A helical minibinder against a DUF7793 domain-containing protein

The target was a DUF7793 domain-containing protein from Bacteroidota. Every structure and outcome here came from computational prediction, with nothing measured in an assay.

Target: MRKIELRAFTTWVGDNEICYTVVKPNAVVELTDAMENTSAVKELSEGKVYPMLVNLKEIKSITKEARDHFAMQNRTPGVNAMALLIKSPSSTIIGNFFLGLHKSSVPAKLFTNEEKAITWLKQFHKK

Starting design: SIEEILKEFLEKLIEKLIEEFKEFLEENDLEEDEEDVKKQIEKLVENQVEDSNPEEVLNKNFFDYIWFIIAVLTELDQIMEELLEEKQ

This is the structural model for those sequences.
């Protein structure tokens, strides 16, 4: 298992065929961090498509420029579903409500529990 | 119109955040004036939209929508954690 360590992230493809991105403690995710993460995911995926788990529990903030970058890159081949881990159960309820109002081409869901997120992501494995 | 869709989305988001923040306050025996709660939530959301072109927010793929929501929720979670620490 090869992990890529970046300034704000650790990124790898697990033995369970899920692409992980874990935000480092207290990170302020900036444009250059977002660009590095996109490149790392592309390199690790090697042309395959994976469900993605993004662990945001320790994030401090994300800049507008980094958000804009991720928005452009999320239509790139390599990701077919996204689970996002956050700390707050109430925030998952709010976020999932709004994700349900606007249908998307990529399924996405917020969780507090990593095992539940992984279970949910496994339904999107290609066979 | 894109502006009308964004306006309706933001109004609904603010409504939900106010409801959750009020519920958080009640569950933790914290006191906040209802008008101050509304102003705090409105400002929190407005800060995340302030430099955004509405067309940009809604015309981007689903991922941009997620990241906007994450930014708002992260800031709210920090406010809630600070209030719990002050209660001690």
């Amino acid at each position: 298992m090869r992990k890529i360590e970046l300034r704000a992230f650790t990124t790898w493809v697990g033995d369970n065929e899920i692409c992980y991105t874990v935000v480092k403690p207290n990170a302020v995710v900036e444009l250059t961090d977002a660009m590095e993460n996109t490149s790392a995911v592309k390199e690790l995926s090697e042309g395959k498509v994976y469900p993605m788990l993004v662990n945001l529990k320790e994030i401090k903030s994300i800049t507008k420029e980094a958000r804009d970058h991720f928005a452009m890159q999320n239509r790139t081949p390599g990701v077919n579903a996204m689970a996002l881990l956050i700390k707050s159960p109430s925030s998952t309820i709010i976020g999932n409500f709004f994700l349900g109002l606007h249908k998307s081409s990529v399924p996405a869901k917020l969780f507090t529990n990593e095992e539940k997120a992984i279970t949910w992501l496994k339904q999107f494995h290609k066979k | 119109s894109i502006e009308e869709i964004l306006k309706e989305f933001l109004e609904k988001l603010i409504e939900k955040l106010i409801e959750e923040f009020k519920e958080f306050l009640e569950e933790n025996d914290l006191e906040e004036d209802e008008e101050d709660v509304k102003k705090q939530i409105e400002k929190l959301v407005e800060n995340q939209v302030e430099d955004s072109n509405p067309e940009e927010v809604l015309n981007k793929n689903f991922f941009d929508y997620i990241w906007f929501i994450i930014a708002v929720l992260t800031e709210l979670d920090q406010i809630m954690e600070e209030l719990l620490e002050e209660k001690q």

The 88-residue binder sat on the target mainly through two helices. From its first helix, F9, K12, L13, K16, L17 and E20 lay along the target helix bearing S90, I94, F97 and F98. From its fourth, F62, F63, I66, W67 and I70 covered a largely nonpolar surface including target L56, F70, M82, L84, L99 and L110. Polar contacts included a salt bridge from binder E81 to target K87. Each new design was built on the best design so far and compared with it.

Design 1. There was reason to expect that L13E with M80L made binding far weaker. Binder L13 had rested against target F98, while binder M80 had no consistent contact. The model could not place this variant reliably. A charge against an aromatic ring was the likelier cause, though neither replacement was tried alone. Both were dropped.

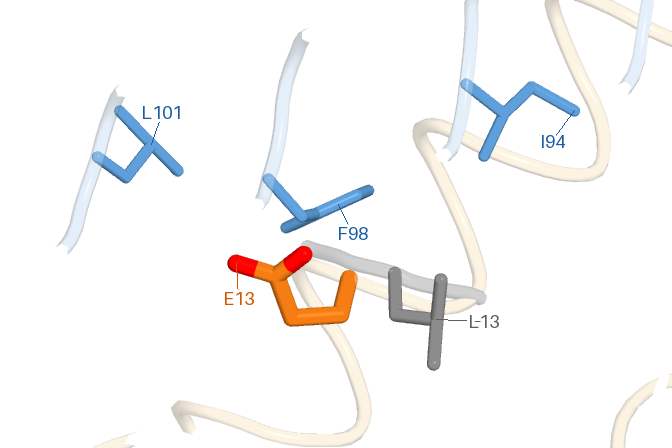
L13E laid onto the earlier pose near target I94, F98 and L101, with the old side chain gray, the new one orange and target residues blue. Here and below, any dashes link polar atoms that lie close in one sampled model; only those that persist from model to model count as bonds in the text.

Design 2. Under I66L, the predicted interface became far stronger. In the fourth helix, isoleucine had touched target L84, L99 and A108; leucine exchanged A108 for M82. Branching farther from the backbone probably suited both this hydrophobic pocket and the helix. Elsewhere, binder E20 gained hydrogen bonds to target S88 and S91, and binder K60 lost its salt bridge to target D68. This became the best design so far.

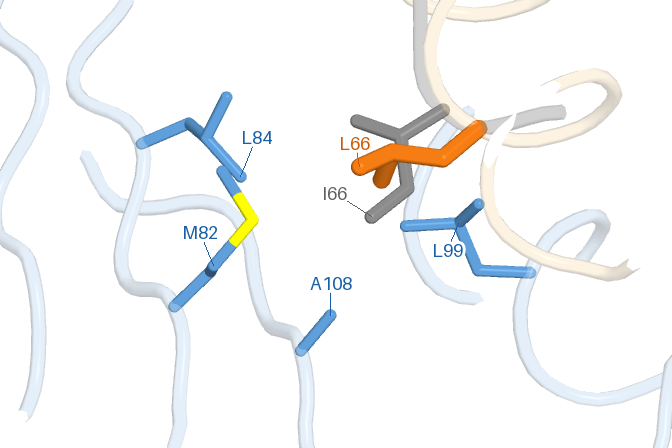
I66L beside target M82, L84, L99 and A108.

Design 3. What E20A did, basically, was boost predicted binding. The first-helix glutamate had hydrogen-bonded to target S88, S90 and S91, whereas alanine only grazed target S90 and I94. However, binder I69, L73 and D77 gained packing against target F98, I94 and S88, respectively. Removing a bulky, charged group may have let the fourth helix settle closer. E20A was carried forward.

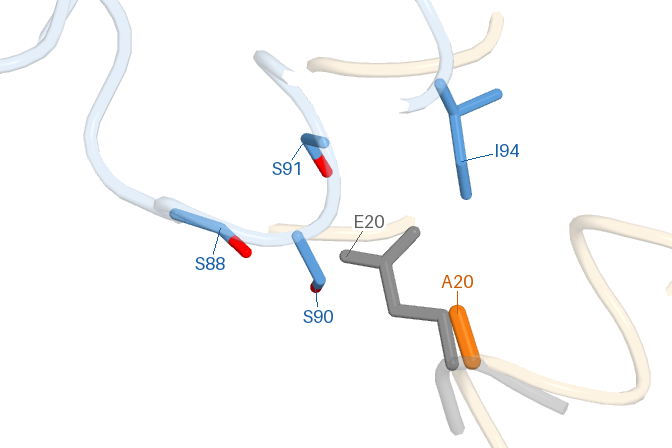
E20A beside target S88, S90, S91 and I94.

Design 4. F62V with D77N gave reason to expect weaker binding. Binder F62 had lain against target L99, H102, S104 and A108, and valine held none of them. Binder N77 also lost the aspartate's hydrogen bonds to target S88 and S91. Either loss could have been responsible, and neither replacement was kept.

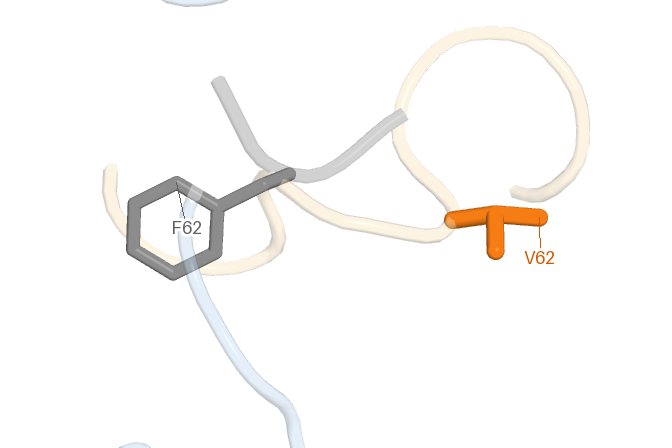
F62V, with the old binder laid onto the new pose and no target residue near enough to draw.

Design 5. Under F62Y and L66Y, the modelled interface became far weaker. Binder Y62 met target H102, K103 and S104 but left L99 and A108, which binder Y66 touched while losing target M82. Two hydroxyl-bearing rings may have crowded this nonpolar patch, although their effects could not be separated here. The pair was dropped.

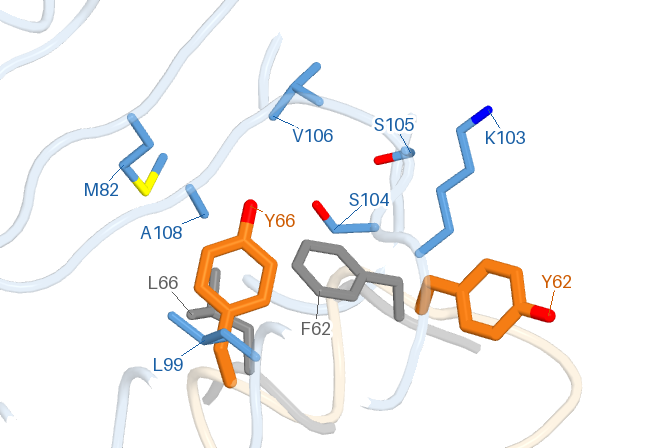
F62Y and L66Y among target M82, L99, K103, S104, V106 and A108.

Design 6. What D51E and N59I did together was boost predicted binding. In a binder loop, E51 gave up the aspartate's contact with target K64, and neighboring E50 took it over. In the third helix, I59 gained a backbone hydrogen bond to target H102 where asparagine had no stable contact. That bond suggested a shift in backbone position, but neither replacement could be credited alone. This became the best design so far.

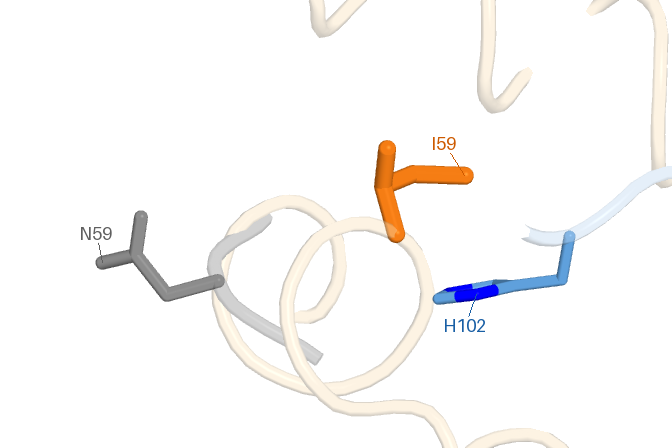
N59I near target H102, with the old binder laid onto the new pose.

Design 7. There was reason to expect that F63Q made binding far weaker. Binder F63 had filled a pocket lined by target A71, N74, R75, V79, M82 and V106. Glutamine merely brushed target K103, and binder N61 lost its hold on target R75. A flexible amide apparently could not replace the ring as an anchor, and F63 stayed.

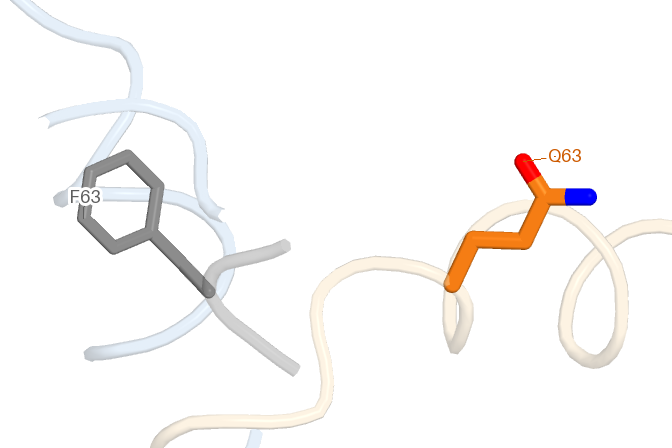
F63Q, with the old binder laid onto the new pose and no target residue within drawing range.

Design 8. Under K60L, the predicted interface was about as strong as before. The third-helix lysine had only skimmed target H102, and leucine found no lasting partner, so little seemed to depend on this side chain. The replacement was not kept.

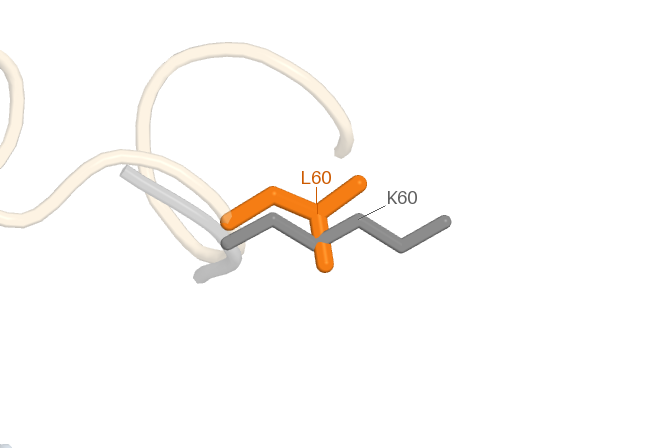
K60L, with no target residue near enough to draw.

Design 9. What F62P did was sharply reduce predicted binding. Proline lost the ring's packing on target L99, H102, S104 and A108 and only grazed target K103. The hydrogen bonds from binder I59 and N61 also disappeared. Lost bulk and proline's backbone constraint could both have contributed. F62 stayed.

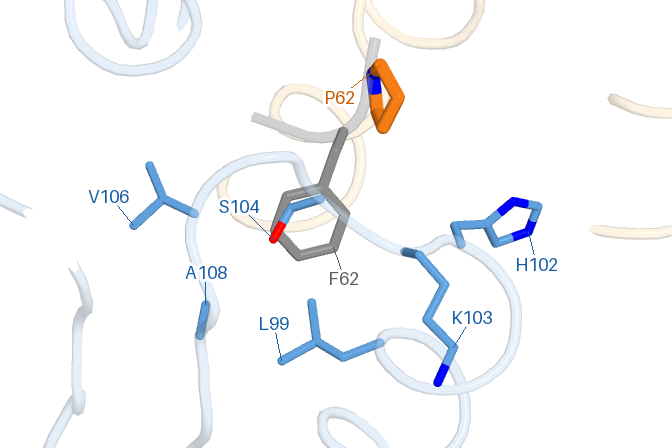
F62P beside target L99, H102, K103, S104, V106 and A108.

Design 10. There was reason to expect that K16M with Q78N left binding about the same. Binder M16 lay against target I94, F97 and F98 just as lysine had, suggesting that the aliphatic chain mattered more than the charge. Binder N78 hydrogen-bonded to the backbone of target I59 and K60, which glutamine had scarcely reached, without a net gain. Neither was kept.

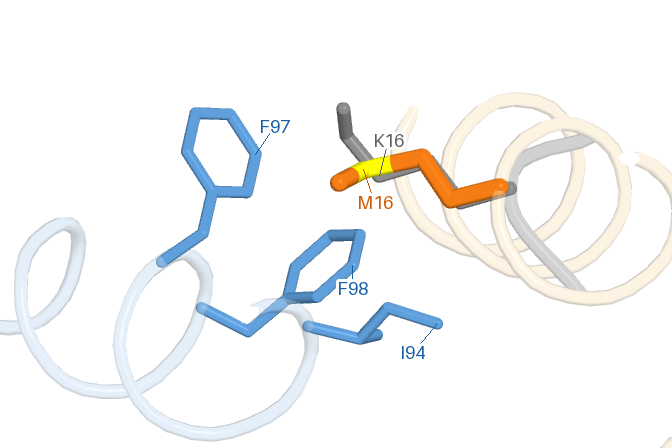
K16M beside target I94, F97 and F98.

Design 11. Under F63W, the modelled interface became neither stronger nor weaker. Tryptophan kept all of phenylalanine's partners, from target A71 to V106, although binder L66 lost touch with target M82. The pocket seemed to accept a larger aromatic ring without rewarding it, and F63 was retained.

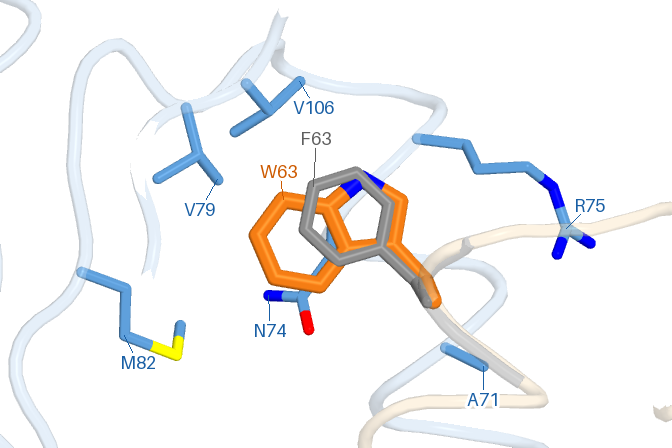
F63W among target A71, N74, R75, V79, M82 and V106.

Design 12. What N61A did was greatly reduce predicted binding. From the loop before the fourth helix, binder N61 had both packed against and hydrogen-bonded to target R75. Alanine did neither, and binder I59 lost its bond to target H102. The asparagine probably helped hold this edge of the interface in place, and it stayed.

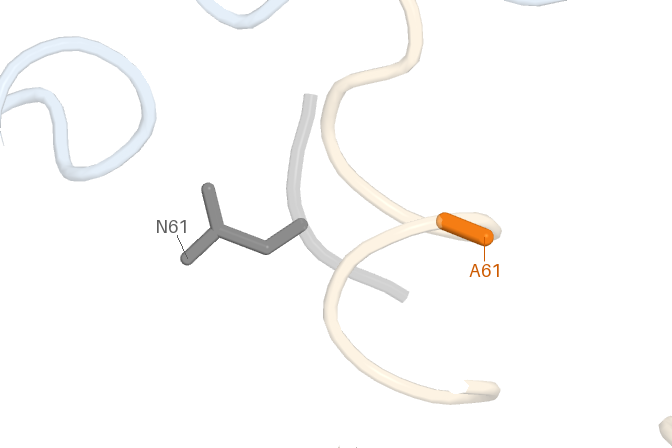
N61A, with the old binder laid onto the new pose and no target residue close enough to show.

Design 13. N61D gave reason to expect far weaker binding. Aspartate still packed against target R75 and formed a salt bridge with it, but binder I59 lost target H102 and binder F63 lost target V79. These contacts did not explain so large a drop. Taken with N61A, the result suggested a need for the neutral amide itself. N61D was dropped.

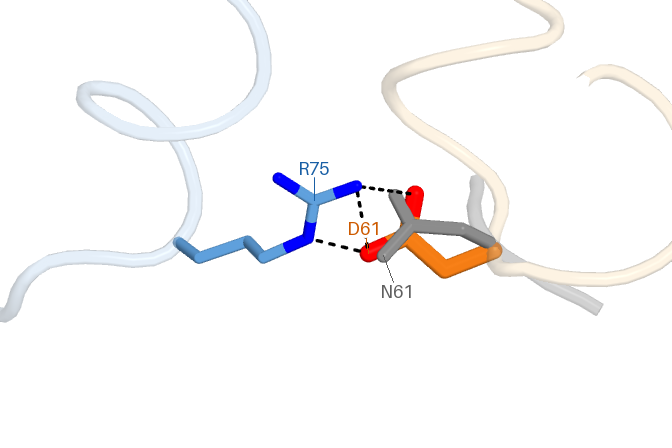
N61D beside target R75.

Design 14. Under L44I and F63Q, the predicted interface became far weaker. Position 44, in the binder's second helix, had no regular target contact with either side chain. Binder Q63 kept only target A71 from the pocket the ring had filled. F63Q alone had been enough for a large loss, so little could be learned about L44I. Both were dropped.

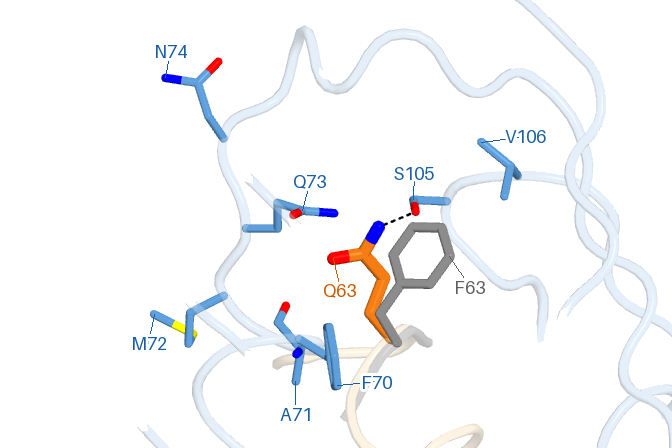
F63Q near target F70, A71, N74 and V106.

Design 15. What L17Y did was reduce predicted binding. In the first helix, tyrosine touched target I94 as leucine had, but binder I59 and F63 lost their contacts with target H102 and V79. The larger ring may have nudged the binder out of position. L17 stayed.

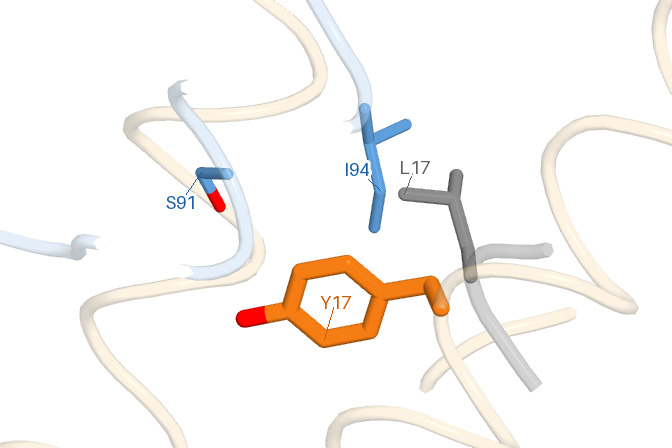
L17Y beside target S91 and I94.

Design 16. There was reason to expect that L66Y made binding far weaker. Binder L66 had fitted against target M82 and L99, and with tyrosine no dependable pose emerged. The pocket was probably too tight or too nonpolar for a phenol ring, which could also have accounted for design 5. L66 stayed.

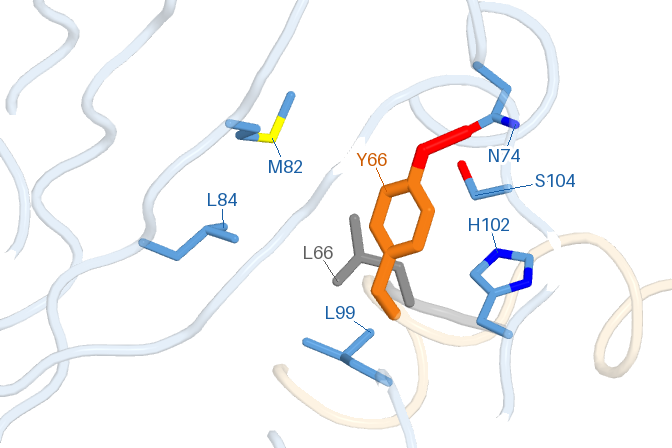
L66Y near target N74, M82, L84, L99, H102 and S104.

Design 17. Under F9K and L66M, the modelled interface became far weaker. Binder K9 hardly reached target F98, where phenylalanine had packed. Binder M66 kept target M82 and L99 and added L84. The lost aromatic contact was the more visible cause, but a cost from methionine could not be excluded. Neither was kept.

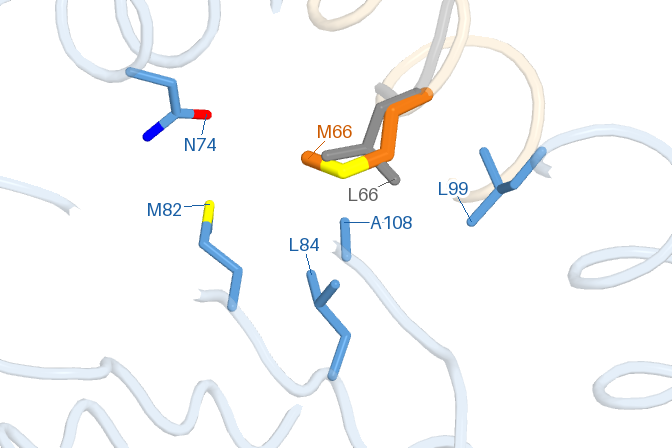
L66M among target N74, M82, L84, L99 and A108.

The best overall was design 6, carrying E20A, D51E, N59I and I66L. Its interface was modelled with confidence, and its predicted binding was far stronger than that of the starting design.

Final design: SIEEILKEFLEKLIEKLIEAFKEFLEENDLEEDEEDVKKQIEKLVENQVEESNPEEVLIKNFFDYLWFIIAVLTELDQIMEELLEEKQ

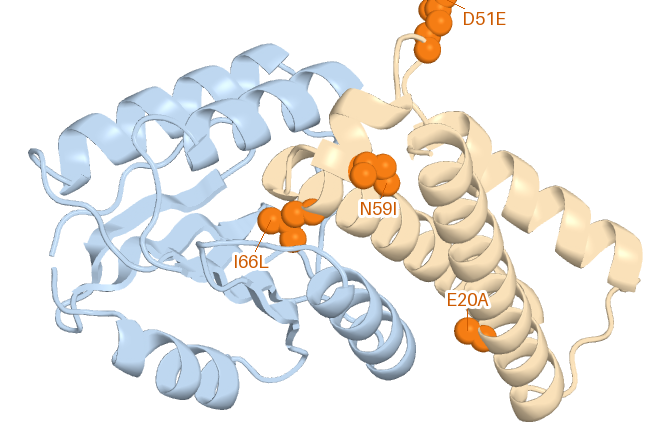
The final complex, with the target pale blue, the binder pale orange and side chains that differ from the start as orange spheres.

The predictions favored a binder anchored by its fourth helix and the loop before it. They preferred asparagine at binder position 61 against target R75, phenylalanine at 62 against target L99 and H102, phenylalanine or tryptophan at 63 in the pocket by target V79 and M82, and leucine at 66 between target M82 and L99. Binder W67 and I70 also packed extensively but were never varied. Along target S90 to F98, the predictions favored leucine at binder position 17 and a small alanine at 20. Nonpolar residues at 9 and 13 and aspartate at 77 looked worth keeping, though they were changed only in pairs. Binder positions 16, 60 and 78 appeared more tolerant. The clearest things to avoid were alanine or aspartate at 61, proline at 62, glutamine at 63, and tyrosine at 66 or, less severely, at 17.